Shaping a helical minibinder against a lysis protein

We start with a minibinder of 90 residues, whose two helices lie along a helical stretch of its target, a lysis protein. Every structure and every effect on binding described here is computed, and none is measured.

Here is the target: MTTEILLGANTLLFGASLFLGYEWWKDHKAQHRELAESINRLSEVYASKTAVYRAHKRLDELEAVTADHAERLARLEAMQEIKRDCSCER

And here is the starting design: SSIKEIIAEEIAKLKEGIDETEAAVEENEEFLAAIRERLEEAAEALKGDKEKLAGILEYIKNMLKTSKAKTQKVQDNIQKNPARLAKIQQ

The binder's first helix offers mostly hydrophobic side chains, running from Ile7 beside target Met79 down to Leu46 beside target Arg41. The second helix comes back with a more polar face, where Ser67 hydrogen bonds to target His56, and Lys70 and Lys73 meet an acidic patch formed by target Asp60 and Glu63. Each new design is made from the best so far, the incumbent, and compared with it. Residues belong to the binder unless marked as the target's.

1. We begin with I3L, near the start of the first helix, and predicted binding is essentially unchanged. Ile3 has no lasting contact with the target, and leucine only grazes target Met79. Exchanging two hydrophobic isomers at the edge of the interface probably buries little new surface. The starting design remains the incumbent.

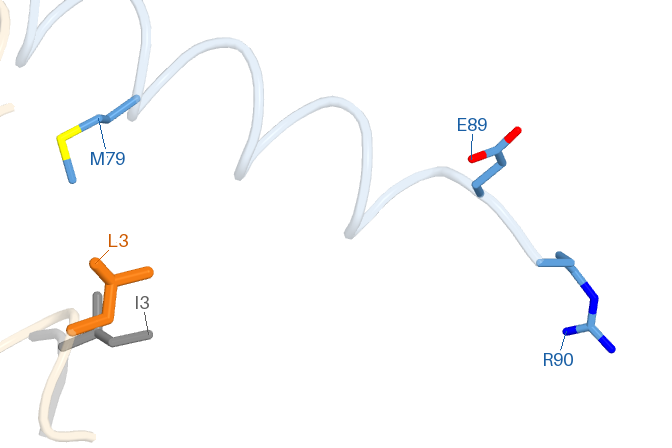
I3L is shown with target Met79, Glu89 and Arg90, with the old side chain in gray, the new one in orange and target residues in blue. In every panel, a dashed line is a polar contact in that particular model; the text goes by what most predictions agree on, which may be fewer bonds.

2. At the other end of that helix, L46N is predicted to improve binding. Leu46 rests against target Arg41, whereas the polar asparagine hardly reaches it. On the second helix, Met63 shifts from target His56 to target Val52, and Leu57 eases away from target Val45. The gain may lie in this resettling, since the lighter contact at position 46 does not explain it. We carry Asn46 forward.

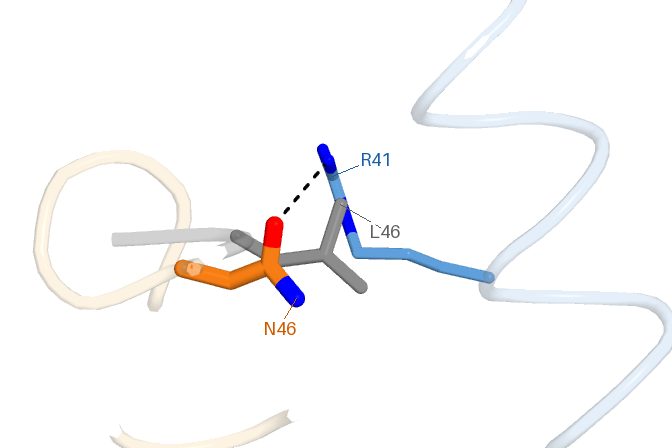
L46N is shown beside target Arg41, with the old binder laid onto the new pose.

3. Now I3L returns together with L57K, and predicted affinity rises. Leu3 again brushes target Met79. On the second helix, Lys57 gives up leucine's faint contact with target Val45, and neighbouring Ile56 also loses its packing there. Since I3L made no difference earlier, we might suspect the lysine, which suits a solvent-facing site, but it is never tested alone. Both substitutions enter the incumbent.

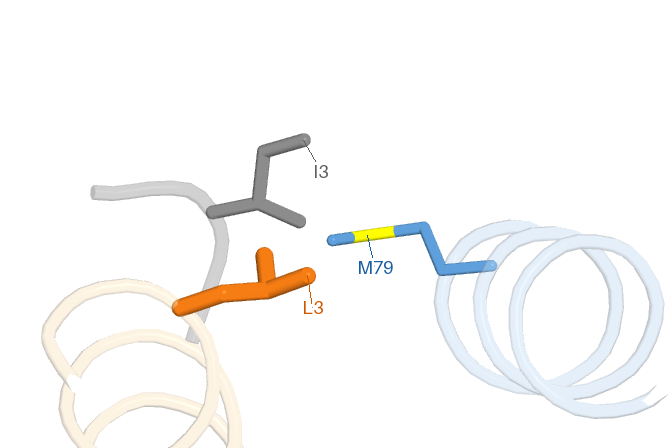
I3L is shown next to target Met79.

4. With N28D, midway along the first helix, predicted affinity holds about level. Asn28 lies against target Ala55 and Leu59 and hydrogen bonds to the backbone of that alanine. Aspartate keeps the packing but cannot donate the hydrogen bond, and it forms a salt bridge with target Arg58. Thr21 and Ile78 also settle against target Thr66. One polar interaction seems to pay for the other, and we keep Asn28.

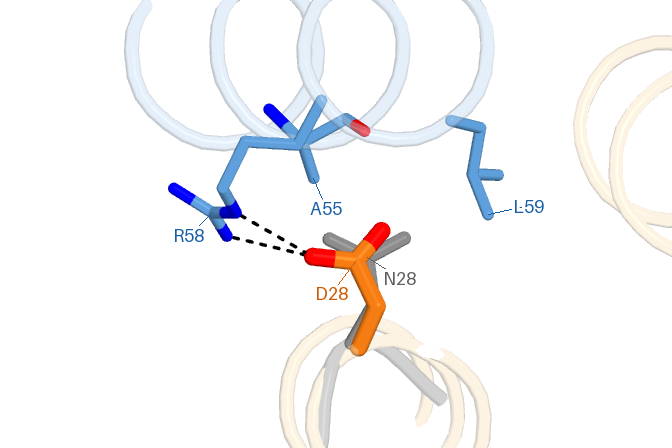
N28D is shown among target Ala55, Arg58 and Leu59.

5. This design pairs K13R with R38Q, both on the first helix, and is predicted to bind about as well as the incumbent. Position 13 skims target Arg72 with either side chain. Gln38 turns a slight contact with target Ser48 into a hydrogen bond. Such a bond may earn little because both partners could otherwise bond to water. Neither substitution is kept.

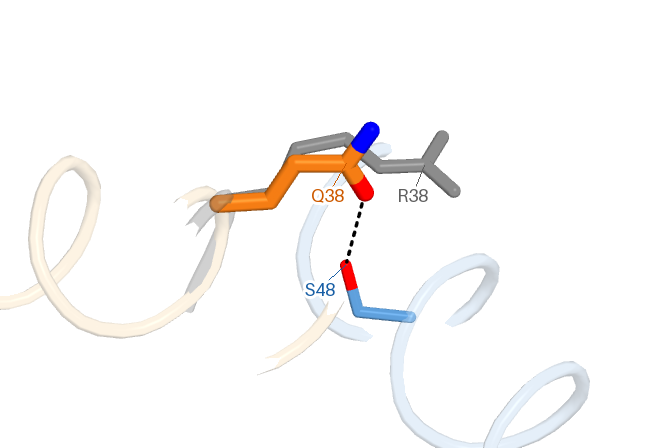
R38Q is shown with target Ser48.

6. K4E reverses a charge near the binder's amino terminus and leaves predicted binding much the same. Lys4 has no regular partner on the target, while Glu4 lies against target Lys83 and forms a salt bridge with it. The charges match, but an ion pair at the rim is probably well screened by solvent. The incumbent stands.

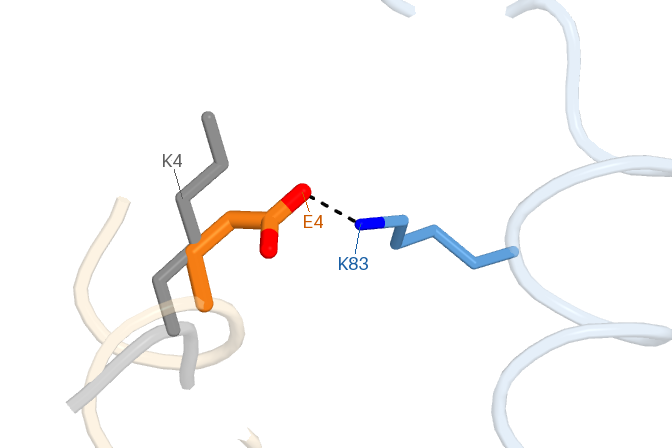
K4E is shown beside target Lys83.

7. Next come E10Q, N46Y, K73R and I78L together, with no appreciable change in predicted affinity. Gln10 stays against target Leu76 but loses glutamate's salt bridge to target Arg72. Tyr46 and Leu78 make fuller contact with target Arg41 and Thr66, respectively, and Arg73 preserves the salt bridge to target Glu63. Added packing may offset the lost ion pair, or each change may simply matter little. We keep none of them.

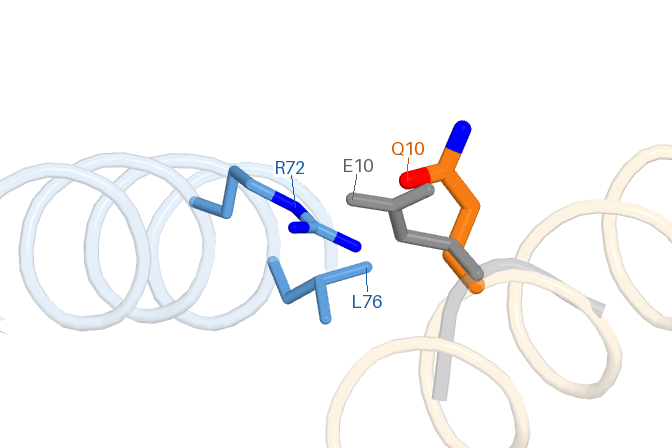
E10Q is shown with target Arg72 and Leu76.

8. For E29Q with F31V, on the first helix, predicted binding is about unchanged. Position 29 is out of contact either way. Phe31 covers target Ala51 and Ala55, and the shorter valine no longer reaches them. You might expect a penalty for uncovering that hydrophobic surface, and the contacts do not explain its absence. The ring appears dispensable here, although it stays in the incumbent.

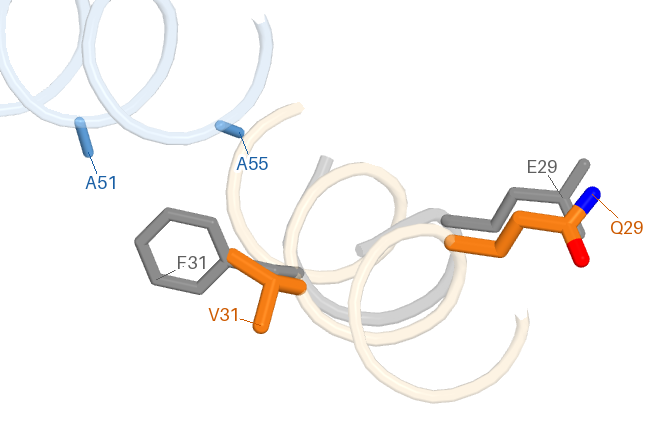
F31V and E29Q are shown with target Ala51 and Ala55.

9. We combine L14F and L85Y, one on each helix, and predicted affinity falls sharply. Leu14 nestles among target His69, Arg72 and Leu73. Phenylalanine keeps the last two but exchanges the histidine for target Leu76, which Ile88 ceases to contact. Tyr85 meets target Leu73, as leucine did. Two aromatic rings around the same target leucine plausibly crowd a site that suits smaller side chains, though we cannot say which does the harm. Both leucines stay.

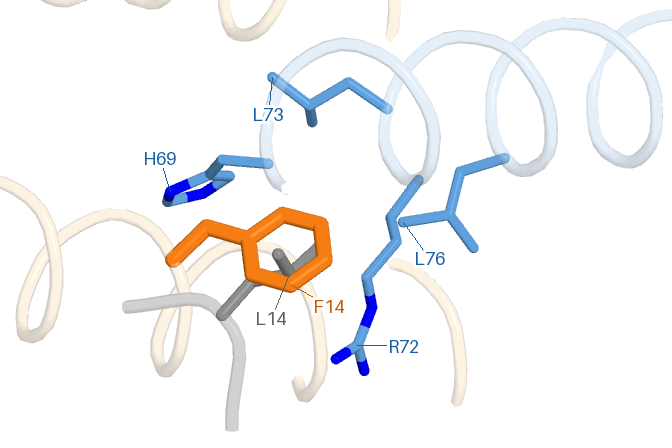
L14F is shown among target His69, Arg72, Leu73 and Leu76.

10. The design carrying I18R, L39I, K70N and K73E is predicted to bind far worse. It cannot be placed reliably on the target, so we can reason only from the old contacts. In the incumbent, Ile18 leans on target His69 and Leu39 on target Ser48. Lys70 stretches over target His56 and Leu59 and pairs with target Asp60, while Lys73 pairs with target Glu63. Removing both positive charges and putting a glutamate by that acidic patch is a likely cause, but the first-helix substitutions may contribute. All four are dropped.

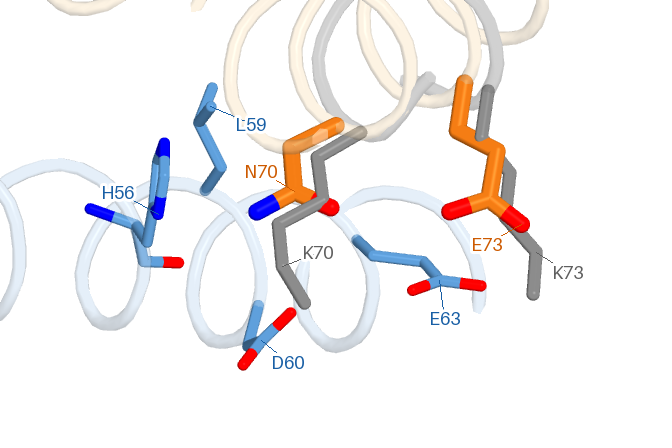
K70N and K73E are shown with target His56, Leu59, Asp60 and Glu63, with the variant laid onto the earlier design's pose.

11. Four lysines change in K13I, K15E, K52A and K73R, and predicted affinity stays about where it was. Position 13 remains in glancing contact with target Arg72, and positions 15 and 52 stay clear of the target. Arg73 maintains the packing and salt bridge with target Glu63. As in design 7, either positive side chain appears to serve there. The incumbent is retained.

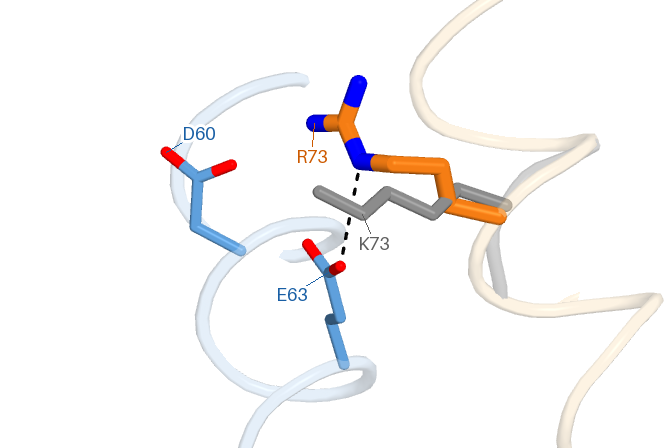
K73R is shown near target Asp60 and Glu63.

12. Taken together, T21A, V25L, L32W and T71W are predicted to impair binding. Ala21 loses threonine's light contacts with target Val65 and His69, Leu25 sits more fully on target Leu62, and position 71 still only brushes target Leu59. Where Leu32 meets target Ala55, tryptophan spreads onto target Val52 and His56 as well. Asn81 gains contacts with target Thr66 and Ala70, but Asn28 loses its packing against target Ala55, as does Ile35 against target Ser48. The added bulk may unseat its neighbours, though no single substitution can be blamed. We keep the incumbent.

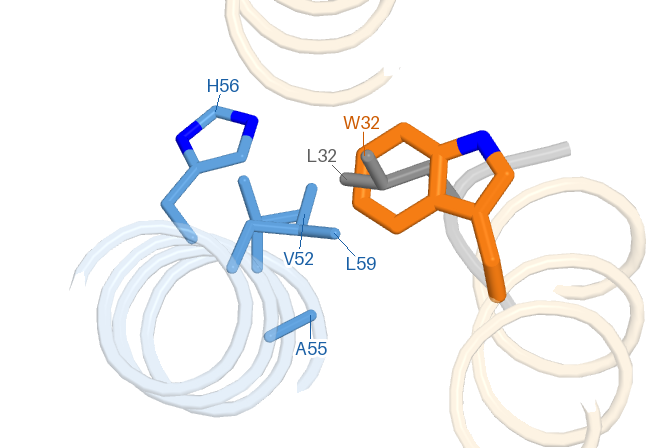
L32W is shown among target Val52, Ala55, His56 and Leu59.

13. I11A shortens a side chain on the first helix, and predicted binding is effectively the same. Isoleucine and alanine both make only marginal contact with target Leu76, so there is presumably little to lose. Elsewhere, Leu3 comes against target Lys83 and Val74 against target Leu59, without evident benefit. The substitution is not adopted here.

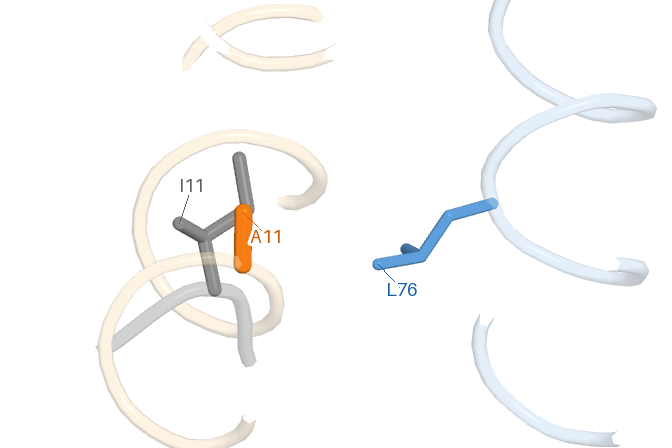
I11A is shown next to target Leu76.

14. With A34D and N46L, predicted affinity is comparable to the incumbent's. Position 34 does not engage the target as either residue, and Leu46 recovers its original packing against target Arg41. Notice that this undoes design 2 without a clear cost. The advantage of asparagine may depend on the surrounding sequence, or Asp34 may compensate for its loss. We continue with Ala34 and Asn46.

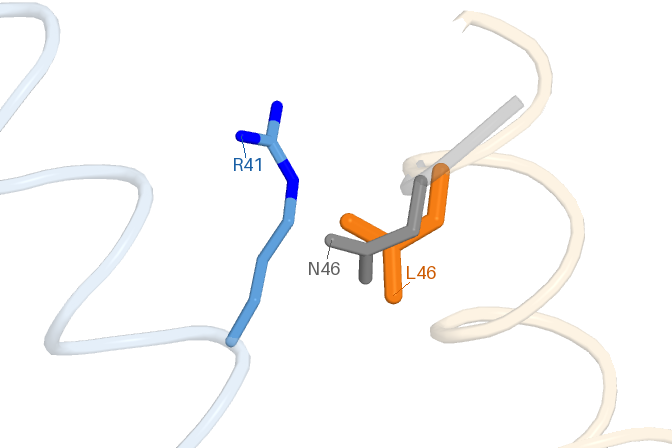
N46L is shown beside target Arg41.

15. Early in the second helix, L53S has little effect on predicted binding. Leu53 touches target Leu42 in the starting design, but in the incumbent it has no persistent target contact, and serine has none either. That probably explains why a small polar residue is tolerated. The leucine remains.

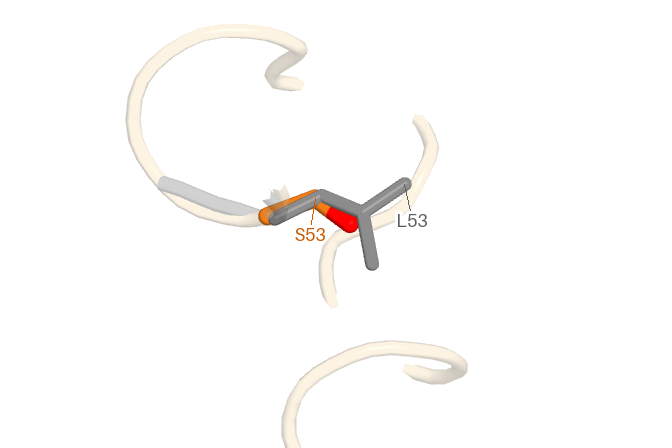
L53S is shown with no target residue close enough to be drawn.

16. K4E and I11A now return alongside P82R and A83E, and the design is predicted to bind better. Glu4 again bridges to target Lys83, and Ala11 grazes target Leu76. Leu3 now lies against target Met79 and Lys83, and Ile6 joins it on that methionine. Positions 82 and 83 make no sustained target contact before or after. K4E and I11A were each neutral alone, so the gain seems to need the new pair or some combination. Proline disrupts helices, and replacing it may steady the end of the second helix, but no design isolates that effect. All four substitutions are carried forward.

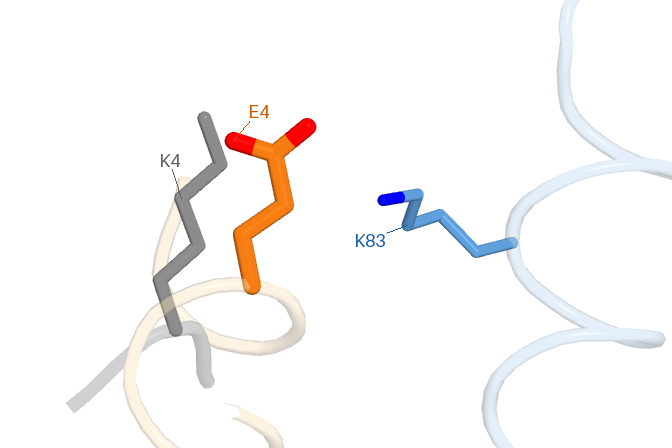
K4E is shown with target Lys83.

17. A24G and A42L, both on the first helix, leave predicted affinity about level. Glycine loses most of alanine's contact with target Leu62. Leu42 reaches target Glu44 and Val45, where alanine only skimmed the valine, and Asn28 picks up contact with target Arg58. The loss and the gains may cancel, and the incumbent stays.

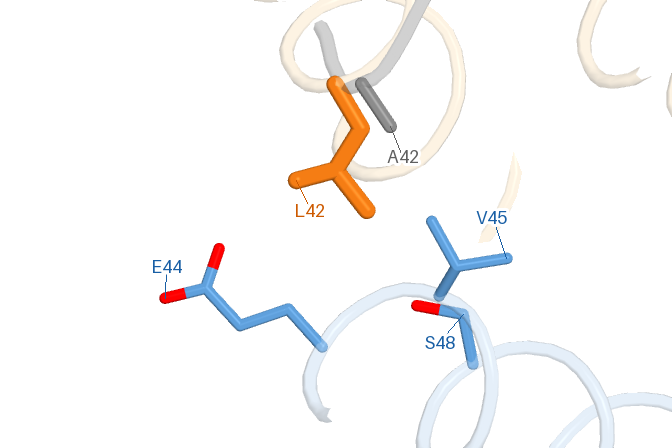
A42L is shown with target Glu44, Val45 and Ser48.

The best overall is design 16, which differs from the start by I3L, K4E, I11A, L46N, L57K, P82R and A83E. Its predicted affinity is far higher than the starting design's, and its interface is modelled with confidence.

Here is its sequence: SSLEEIIAEEAAKLKEGIDETEAAVEENEEFLAAIRERLEEAAEANKGDKEKLAGIKEYIKNMLKTSKAKTQKVQDNIQKNRERLAKIQQ

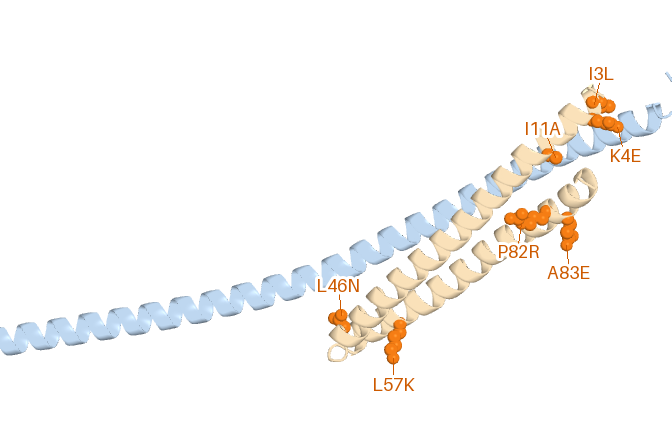
The whole final complex is shown with the target in pale blue, the binder in pale orange and the side chains that differ from the start as orange spheres.

So what does this target want? The predictions favor a strip of moderately sized aliphatic side chains: Leu14, Ile18, Leu85 and Ile88 around target His69, Leu73 and Leu76, and Leu32, Ile35 and Leu39 along the stretch from target Ser48 to Ala55. At the tip, Leu3, Ile6 and Ile7 cover target Met79.

They also favor positive side chains opposite the target's acids, with Lys70 facing target Asp60 and lysine or arginine at position 73 facing target Glu63. The best design also pairs Arg84 with target Glu77 and has hydrogen bonds from Ser67 to target His56 and from Asn77 and Asn81 to target Thr66, although those positions are never varied.

The predicted gains come from substitutions at the margins of the interface or outside it, including polar residues at positions 46 and 57 and a set that removes a helical proline. An extra salt bridge or hydrogen bond need not raise predicted affinity. What the predictions disfavor, judging from substitutions made in groups, is aromatic bulk in the closely fitted leucine sites and the loss of positive charge opposite the acidic patch.